# Reading a nanobody interface on a DUF1579 protein

The target, a DUF1579 domain-containing protein from Sphingopyxis: MPDPLDMTGLWTGRYWYPEPWEPATGFVATINDNAGSLSGTTTEASDLIDGDERADIRGIRVGTAVSFHKYYDGDGAYGHSVTYDGVLSRDGQQVEGHWAIDDYSGAFLMYRNLQSVQHEELEESAEIDVT

The starting binder, a nanobody: DVQLVESGGGLVQPGGSLRLSCAASGRTFSILREGWFRQAPGKEREFIGAIKWGSGSAYYALSEKGRFTISRDNSKNTLYLQMNSLRPEDTAVYYCAASLGGRRPPLREYYWGQGTLVTVSS

This is the structural model for those sequences.
């Protein structure tokens, strides 16, 4: 039987800026979870280029505690990484927490398996940035 | 560096209209969003609305819906704030601001104009 806390799979997410006038950024993550050793990739729409921003992630999960670093493409091995720290829900379908780089930080949320009450709330809150 | 220069402020009667301009110069290719804020005497600076530089899509603070319109002239690198049905409580210094990329996401740089005064009074 698969571990319900195994994060392997496809995740939909958003992250928010501390400034209220900046809209949330949506992303998709593909994660491999090998006994708590996390790896994967993310994609998000870019405001600067025509196309998507790609990033690699590397991290760990211990029980419900999740911690990973996110490295955007074009950063090189010496570039900046963004730290994500969060908590996986007991049903294994949601991670929420905060991202940080230097002294700059904000909230994030990731989810999968869109059949819960949380899915309805998340879609509602994620919809309106444009008219 | 980006420089933002507001203009178009002044004295206007209640019920009147006014259009503010914000001319951007310098490193404008890095601008992600440009927007309007205002600060009334004794109050905190308040967000009015902004526009995505590339797409031209505008969005507004919930409290400002209906009377103010943000637009951009692509040929002049100029952002506008059209204010209609002005009231005395709209009296404030109006600021243009820009949010720039060019550093790794999620980092942002912010630049502000010096502001333009709008007075709504008989």
């Amino acid at each position: 039987m698969p571990d319900p806390l195994d994060m392997t799979g496809l995740w939909t997410g958003r992250y928010w800026y501390p400034e209220p006038w900046e809209p949330a950024t949506g992303f998709v993550a593909t994660i491999n979870d090998n006994a708590g050793s996390l790896s994967g990739t993310t994609t998000e729409a870019s405001d600067l280029i025509d196309g998507d921003e790609r990033a690699d992630i590397r991290g760990i999960r211990v029980g419900t505690a999740v911690s990973f670093h996110k490295y955007y493409d074009g950063d090189g091995a010496y570039g900046h990484s963004v730290t994500y720290d969060g908590v996986l829900s007991r049903d294994g379908q949601q991670v929420e927490g905060h991202w940080a780089i230097d002294d700059y930080s904000g909230a994030f949320l990731m989810y999968r398996n869109l059949q819960s009450v949380q899915h309805e709330e998340l879609e509602e809150s994620a919809e309106i940035d444009v008219t | 560096d980006v420089q933002l220069v507001e203009s178009g402020g002044g004295l206007v009667q209640p019920g009147g209209s006014l259009r503010l301009s914000c001319a951007a110069s310098g490193r404008t290719f890095s601008i992600l969003r440009e927007g309007w804020f205002r600060q009334a005497p004794g109050k905190e600076r308040e967000f009015i609305g902004a526009i995505k530089w590339g797409s031209g899509s505008a969005y507004y603070a919930l409290s400002e819906k209906g009377r103010f319109t943000i637009s951009r002239d692509n040929s002049k690198n100029t952002l506008y704030l059209q204010m209609n049905s002005l009231r005395p409580e709209d009296t404030a210094v109006y600021y243009c601001a820009a949010s720039l990329g060019g550093r790794r996401p999620p980092l942002r740089e912010y630049y502000w104009g010096q502001g333009t005064l709008v007075t709504v009074s008989s």

The site centers on a target loop carrying Tyr17, Glu19, Trp21, Glu22 and Pro23. Another loop supplies Asp47, Leu48 and Ile49, and strands add Tyr15, Tyr72, Ile101 and Tyr104, so the surface mixes nonpolar patches with negative charge.

All structures and binding outcomes here are computed predictions, not measurements. Numbering runs sequentially along each chain, without an antibody scheme. Each trial is compared with the parent sequence, the best design up to that point.

## The binding loops and their edges

Trial 1. Binder Tyr59 hydrogen-bonds to the backbone of target Trp21. Would Tyr59→Phe be expected to raise or lower binding?

Prediction: Neither; binding likely stays about the same. Phe59 rests against target Trp21 and Asp129, and binder Pro105 gains contact with target Glu53. The hydroxyl appears dispensable.

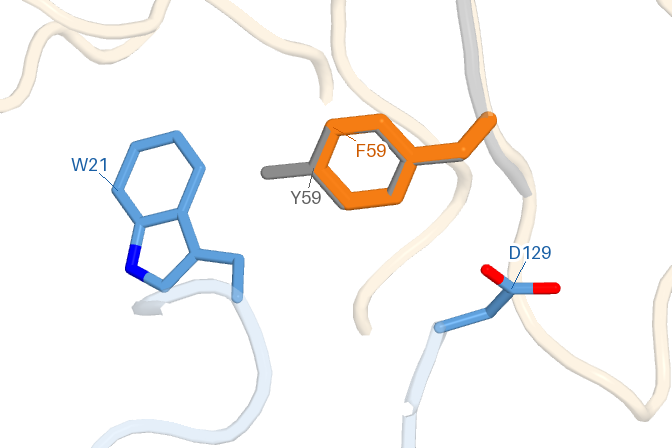
Tyr59→Phe near target Trp21 and Asp129, with the old binder laid onto the new pose (old side chain gray, new orange, target blue). In every panel, a dashed line is a polar contact in that particular model; the description keeps to bonds found in a majority of the models.

Trial 2. Binder Leu32 touches target Asp47 and Leu48, while binder Pro106 lies against target Tyr17, Trp99 and Ile101. What's the verdict on Leu32→Phe/Pro106→Asn?

Prediction: Unfavorable, with weaker binding. No reliable pose emerges. Polar asparagine may suit that nonpolar patch poorly, but the two swaps cannot be separated.

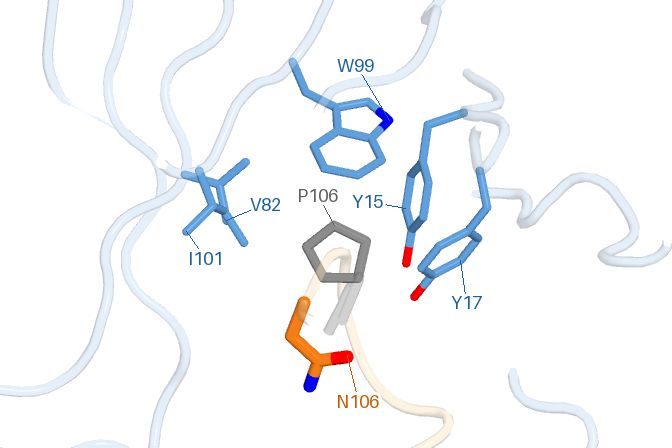
Pro106→Asn with target Tyr17, Trp99 and Ile101.

Trial 3. Binder Gly102 only grazes target Leu48. Does Gly102→Tyr enhance affinity over the parent sequence?

Prediction: No, affinity is comparable. The ring adds little contact with target Leu48, and binder Tyr110 loses its hydrogen bond to target Glu19. The starting sequence remains the parent.

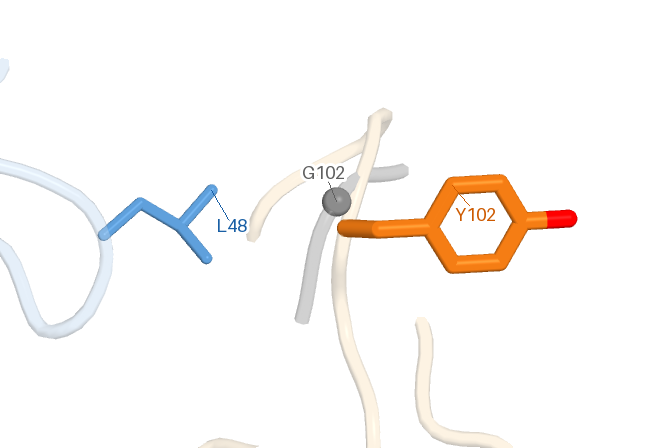
Gly102→Tyr beside target Leu48.

## Around target Trp21 and Glu22

Trial 4. Binder Arg33 forms salt bridges with target Glu22 and Asp47 and touches Pro23; binder Glu34 has no steady partner. Does binding survive Arg33→Val/Glu34→Met intact?

Prediction: Yes, and it improves. Val33 sits against target Trp21 and Pro23, Met34 brushes Trp21, and binder Lys52 now reaches Pro23. Nonpolar packing may outweigh the lost salt bridges, though neither swap is tested alone. Both carry forward.

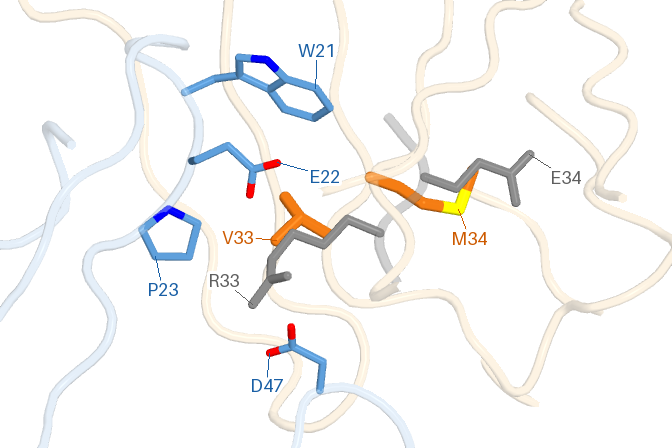
Arg33→Val/Glu34→Met with target Trp21, Glu22, Pro23 and Asp47.

Trial 5. Binder Ser99 lies against target Trp21 and hydrogen-bonds to Glu22. Would Ser99→Asn raise or lower binding?

Prediction: Lower it sharply, most likely. The complex has no dependable pose. Asparagine can also donate a hydrogen bond, so its extra size or different geometry is the probable obstacle.

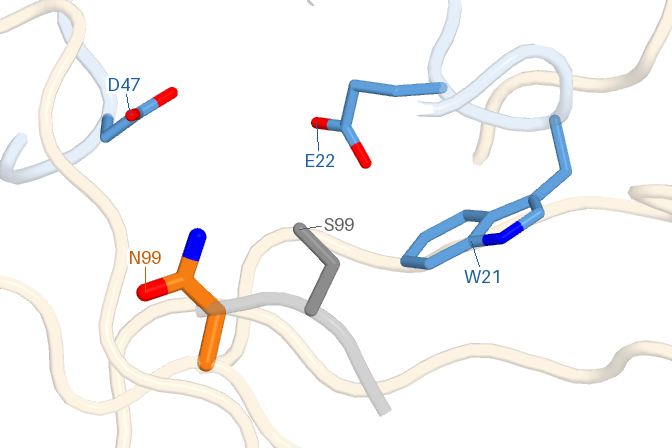
Ser99→Asn with target Trp21, Glu22 and Asp47.

Trial 6. Binder Tyr59 touches target Trp21 and hydrogen-bonds to its backbone, while binder Ser99 engages Trp21 and Glu22. What's the verdict on Tyr59→Phe/Ser99→Tyr?

Prediction: Unfavorable, with far weaker binding. The pose is uncertain. Since Phe59 is tolerated in the starting sequence, crowding by Tyr99 is the likelier cause.

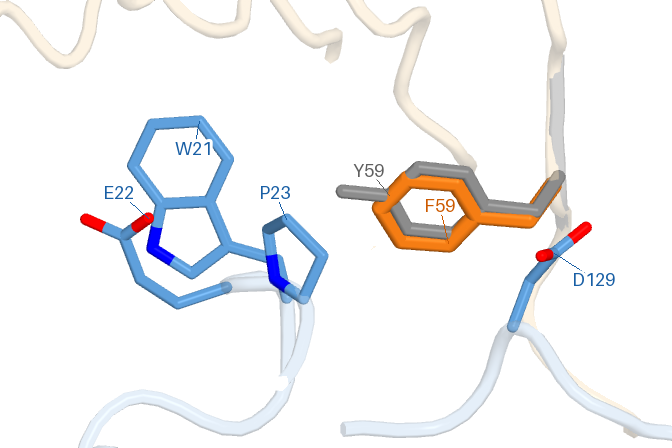
Tyr59→Phe near target Trp21, Glu22 and Pro23, with the variant laid onto the earlier design's pose.

Trial 7. Binder Ser30 skims target Leu48, and binder Tyr59 holds target Trp21. Binder Arg108 hydrogen-bonds to target Tyr17 and pairs with Glu22 and Asp47. Does Ser30→Trp/Tyr59→Leu/Arg108→Val enhance affinity?

Prediction: No, affinity is diminished. In a shifted pose, Trp30 meets target Leu48 and Ile49, Leu59 meets target Ile128, and Val108 keeps only target Tyr17. Binder Tyr110 also loses its hydrogen bond to target Glu22. The new contacts may not repay the lost polar ones, though no single swap can be blamed.

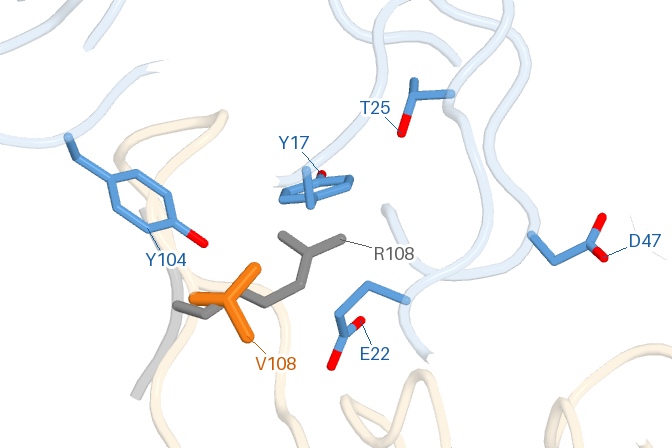
Arg108→Val with target Tyr17, Glu22 and Asp47.

## The binder's basic side chains

Trial 8. Binder Lys52 leans on target Pro23. Does binding survive Lys52→Val intact?

Prediction: Yes, essentially intact. Val52 makes no lasting target contact, suggesting that lysine contributes little in this pose. The parent sequence keeps Lys52.

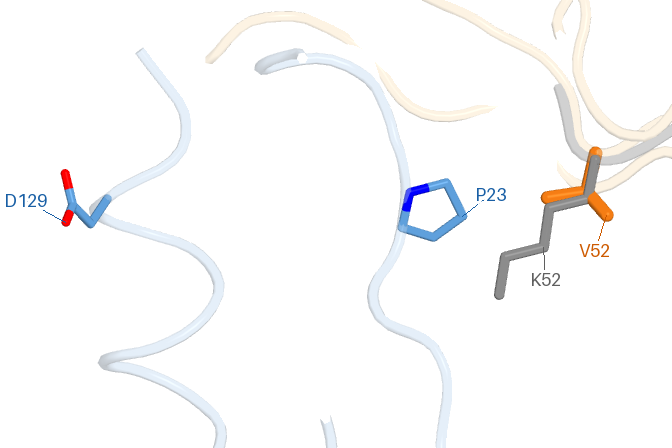
Lys52→Val near target Pro23 and Asp129.

Trial 9. Binder Arg108 hydrogen-bonds to target Tyr17 and forms salt bridges with Glu22 and Asp47. Would Arg108→Lys raise or lower binding?

Prediction: Raise it, most likely. Lys108 still lies along target Tyr17 and Glu22, but pairs its charge only with Asp47. The contacts do not explain the gain; perhaps a smaller charged group fits this pose more easily. Lys108 joins the parent sequence.

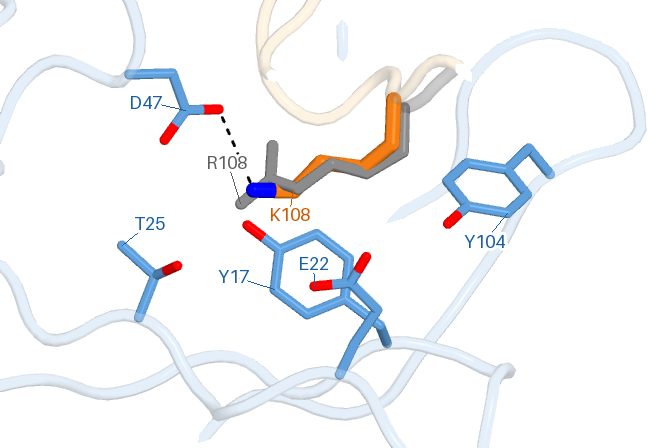
Arg108→Lys with target Tyr17, Glu22 and Asp47.

Trial 10. Binder Lys52 touches target Pro23, and binder Lys108 contacts target Tyr17, Glu22 and Asp47. What's the verdict on Lys52→Arg/Lys108→Arg?

Prediction: Unfavorable, with weaker binding. Arg52 keeps the same contact and Arg108 regains its polar bonds, while binder Ala97 loses target Trp21. This agrees with trial 9, although Arg52 may contribute. More polar bonds need not mean a better design.

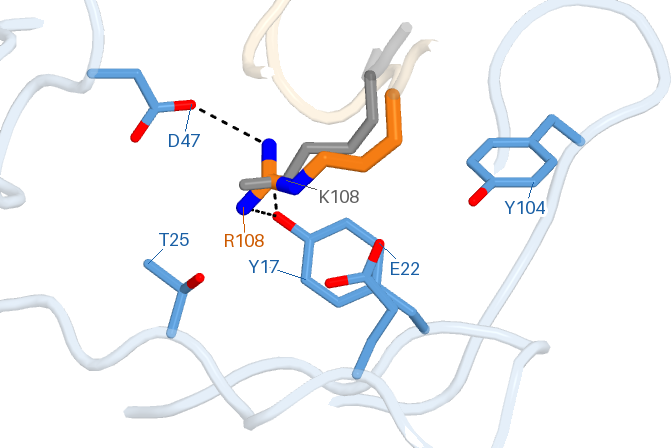
Lys108→Arg with target Tyr17, Glu22 and Asp47.

## Small side chains in CDR1 and CDR3

Trial 11. Binder Ala97 sits against target Trp21, and binder Gly102 grazes target Asp47 and Leu48. Does Ala97→Phe/Gly102→Tyr enhance affinity?

Prediction: No, affinity is greatly diminished. No trustworthy pose results. Tyr102 alone is neutral in an earlier parent, so suspicion falls on Phe97 taking space that the target's tryptophan needs.

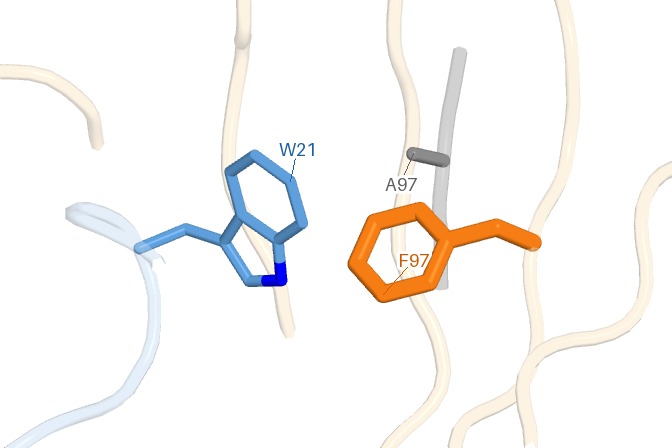
Ala97→Phe beside target Trp21.

Trial 12. Binder Gly35 brushes target Trp21, binder Ser99 engages Trp21 and Glu22, and binder Pro106 contacts target Tyr15, Val82, Trp99 and Ile101. Does binding survive Gly35→Ile/Ser99→Tyr/Pro106→Val intact?

Prediction: No, it weakens severely. The binder cannot be placed with confidence. Added bulk around target Trp21 is again plausible, but each swap's share is unknown.

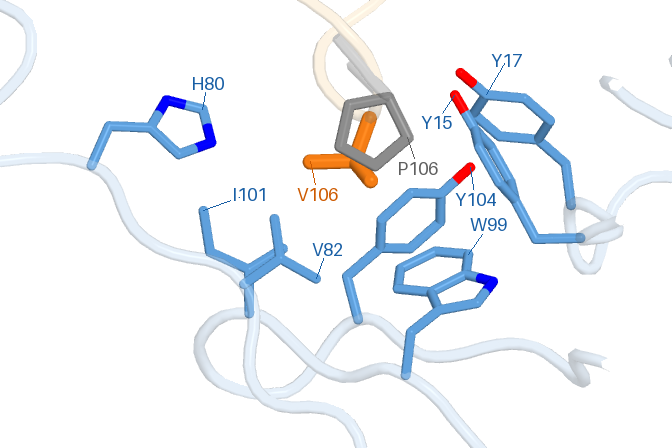
Pro106→Val with target Tyr15, Val82, Trp99 and Ile101.

Trial 13. Binder Gly102 makes only glancing contact with target Asp47 and Leu48. Would Gly102→Ala raise or lower binding?

Prediction: Raise it, most likely. Ala102 hardly reaches target Leu48, so contacts offer no explanation. Replacing glycine may steady the loop, though tyrosine brings no such gain in trial 3. Ala102 carries forward.

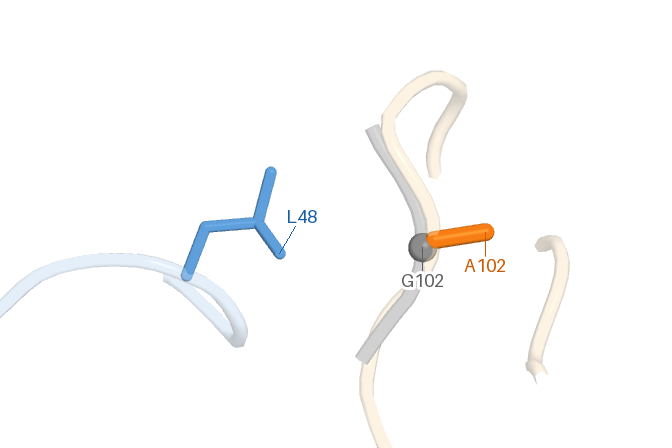
Gly102→Ala beside target Leu48.

Trial 14. Binder Val33 rests on target Trp21 and Pro23. What's the verdict on Val33→Phe?

Prediction: Unfavorable, with much weaker binding. Phe33 keeps only target Pro23, and binder Ala97, Ser99 and Tyr110 all lose their packing against target Trp21. The larger ring seems to disrupt the tryptophan's pocket.

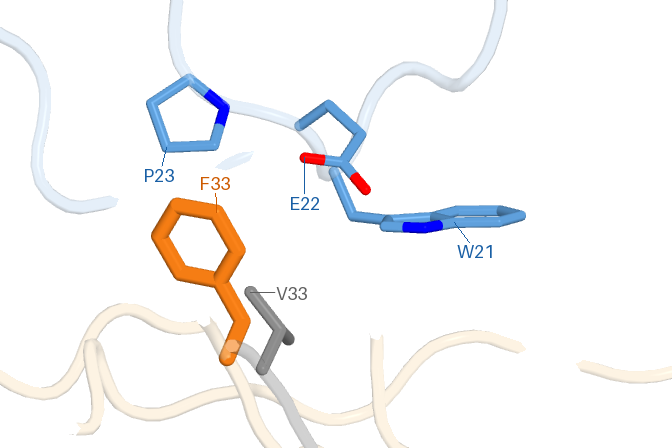
Val33→Phe with target Trp21, Glu22 and Pro23.

## CDR3 against target Tyr17 and Tyr72

Trial 15. Binder Gly101 skims target Asp47 and Leu48, binder Pro105 meets target Tyr72 and His80, and binder Lys108 engages target Tyr17, Glu22 and Asp47. Does Gly101→Pro/Pro105→Val/Lys108→Arg enhance affinity?

Prediction: Yes, affinity is enhanced. The pose shifts. Pro101 has no steady contact, Val105 retains target Tyr72 and a backbone hydrogen bond to His80, and Arg108 pairs with target Glu22. Binder Leu32 and Val33 gain packing against target Leu48, while binder Pro106 leaves target Trp99 and Ile101.

A reshaped loop may accommodate arginine better than before, but the credit belongs to the combination. All three swaps carry forward.

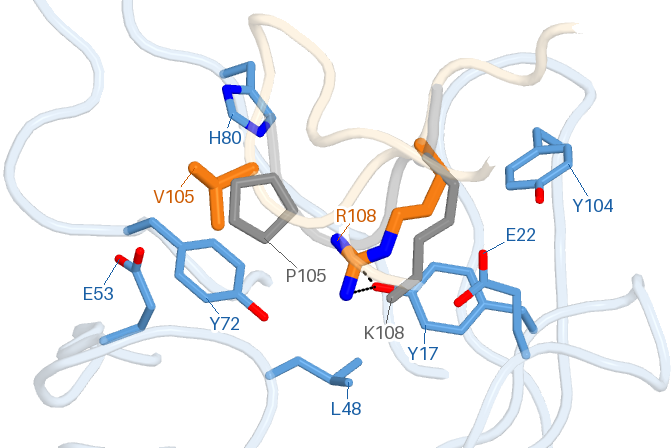
Pro105→Val/Lys108→Arg with target Tyr17, Glu22, Tyr72 and His80.

Trial 16. Binder Arg108 now hydrogen-bonds to target Tyr17 and forms a salt bridge with Glu22. Does binding survive Arg108→Ala intact?

Prediction: No, it weakens greatly. Ala108 touches only target Tyr17, the pose moves, and binder Val33 and Lys52 lose target Leu48. Lost charge, lost reach or both could be responsible.

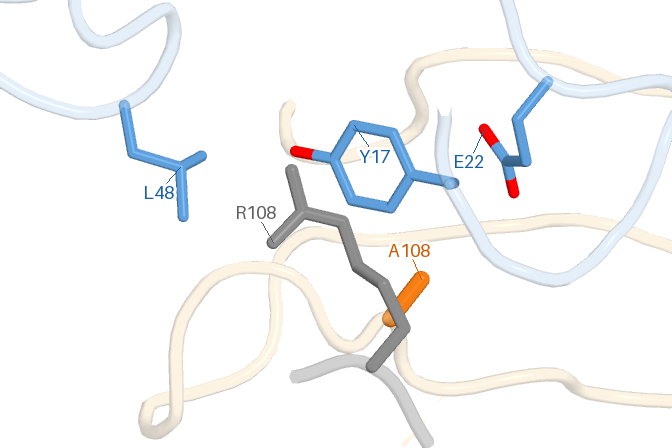
Arg108→Ala with target Tyr17, Glu22 and Leu48.

Trial 17. Besides making polar bonds, binder Arg108 lies along target Tyr17 and Glu22. Would Arg108→Phe raise or lower binding?

Prediction: Lower it sharply, most likely. Phe108 touches both residues without the polar bonds, and binder Ala97 and Ser99 lose their packing against target Trp21. Bulk apparently cannot replace positive charge.

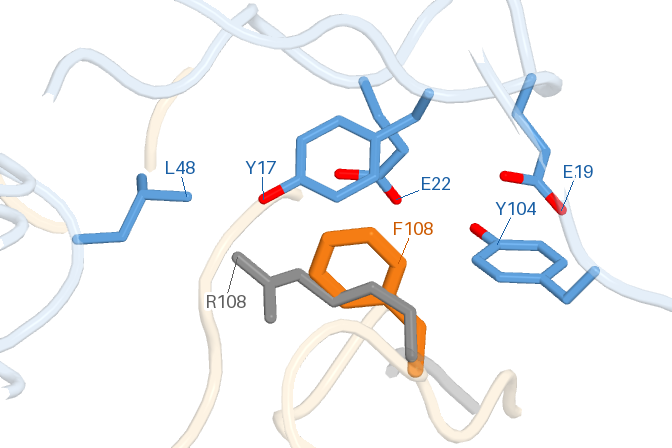
Arg108→Phe with target Tyr17, Glu19 and Glu22.

## What this target wants

The best design comes from trial 15 and is predicted to bind far better than the start. It carries Arg33→Val/Glu34→Met/Gly101→Pro/Gly102→Ala/Pro105→Val.

Its sequence: DVQLVESGGGLVQPGGSLRLSCAASGRTFSILVMGWFRQAPGKEREFIGAIKWGSGSAYYALSEKGRFTISRDNSKNTLYLQMNSLRPEDTAVYYCAASLPARRVPLREYYWGQGTLVTVSS

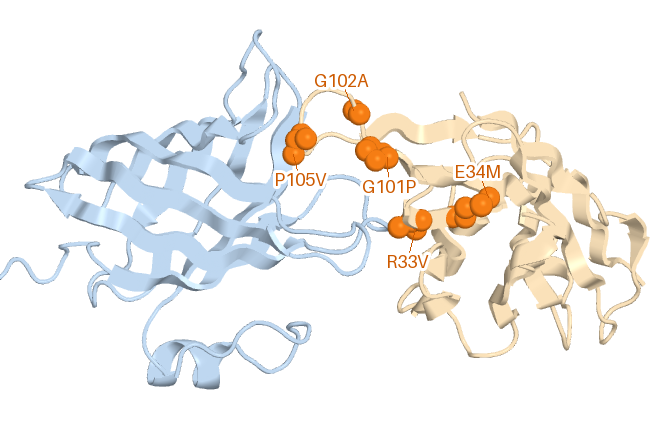
The final complex, with the target pale blue, the binder pale orange and side chains that differ from the start as orange spheres.

The predictions favor a close-fitting pocket for target Trp21. Binder Phe37, Phe47, Tyr59 and Tyr110 provide aromatic walls, completed by the small Val33, Ala97 and Ser99. Ser99 and Tyr110 also hydrogen-bond to target Glu22.

They also favor a long, positive side chain at binder position 108, beside target Tyr17 and Glu22; the choice between lysine and arginine may depend on the surrounding loop. Nonpolar residues extend the interface, with binder Leu32 on target Leu48 and Ile49, and binder positions 105 to 107 on target Tyr15, Tyr72, Ile101 and Tyr104.

Binder positions 52, 59 and 102 appear more forgiving in the parents tested. What the predictions argue against is enlarging binder Val33, Ala97 or Ser99, or removing the charge at position 108.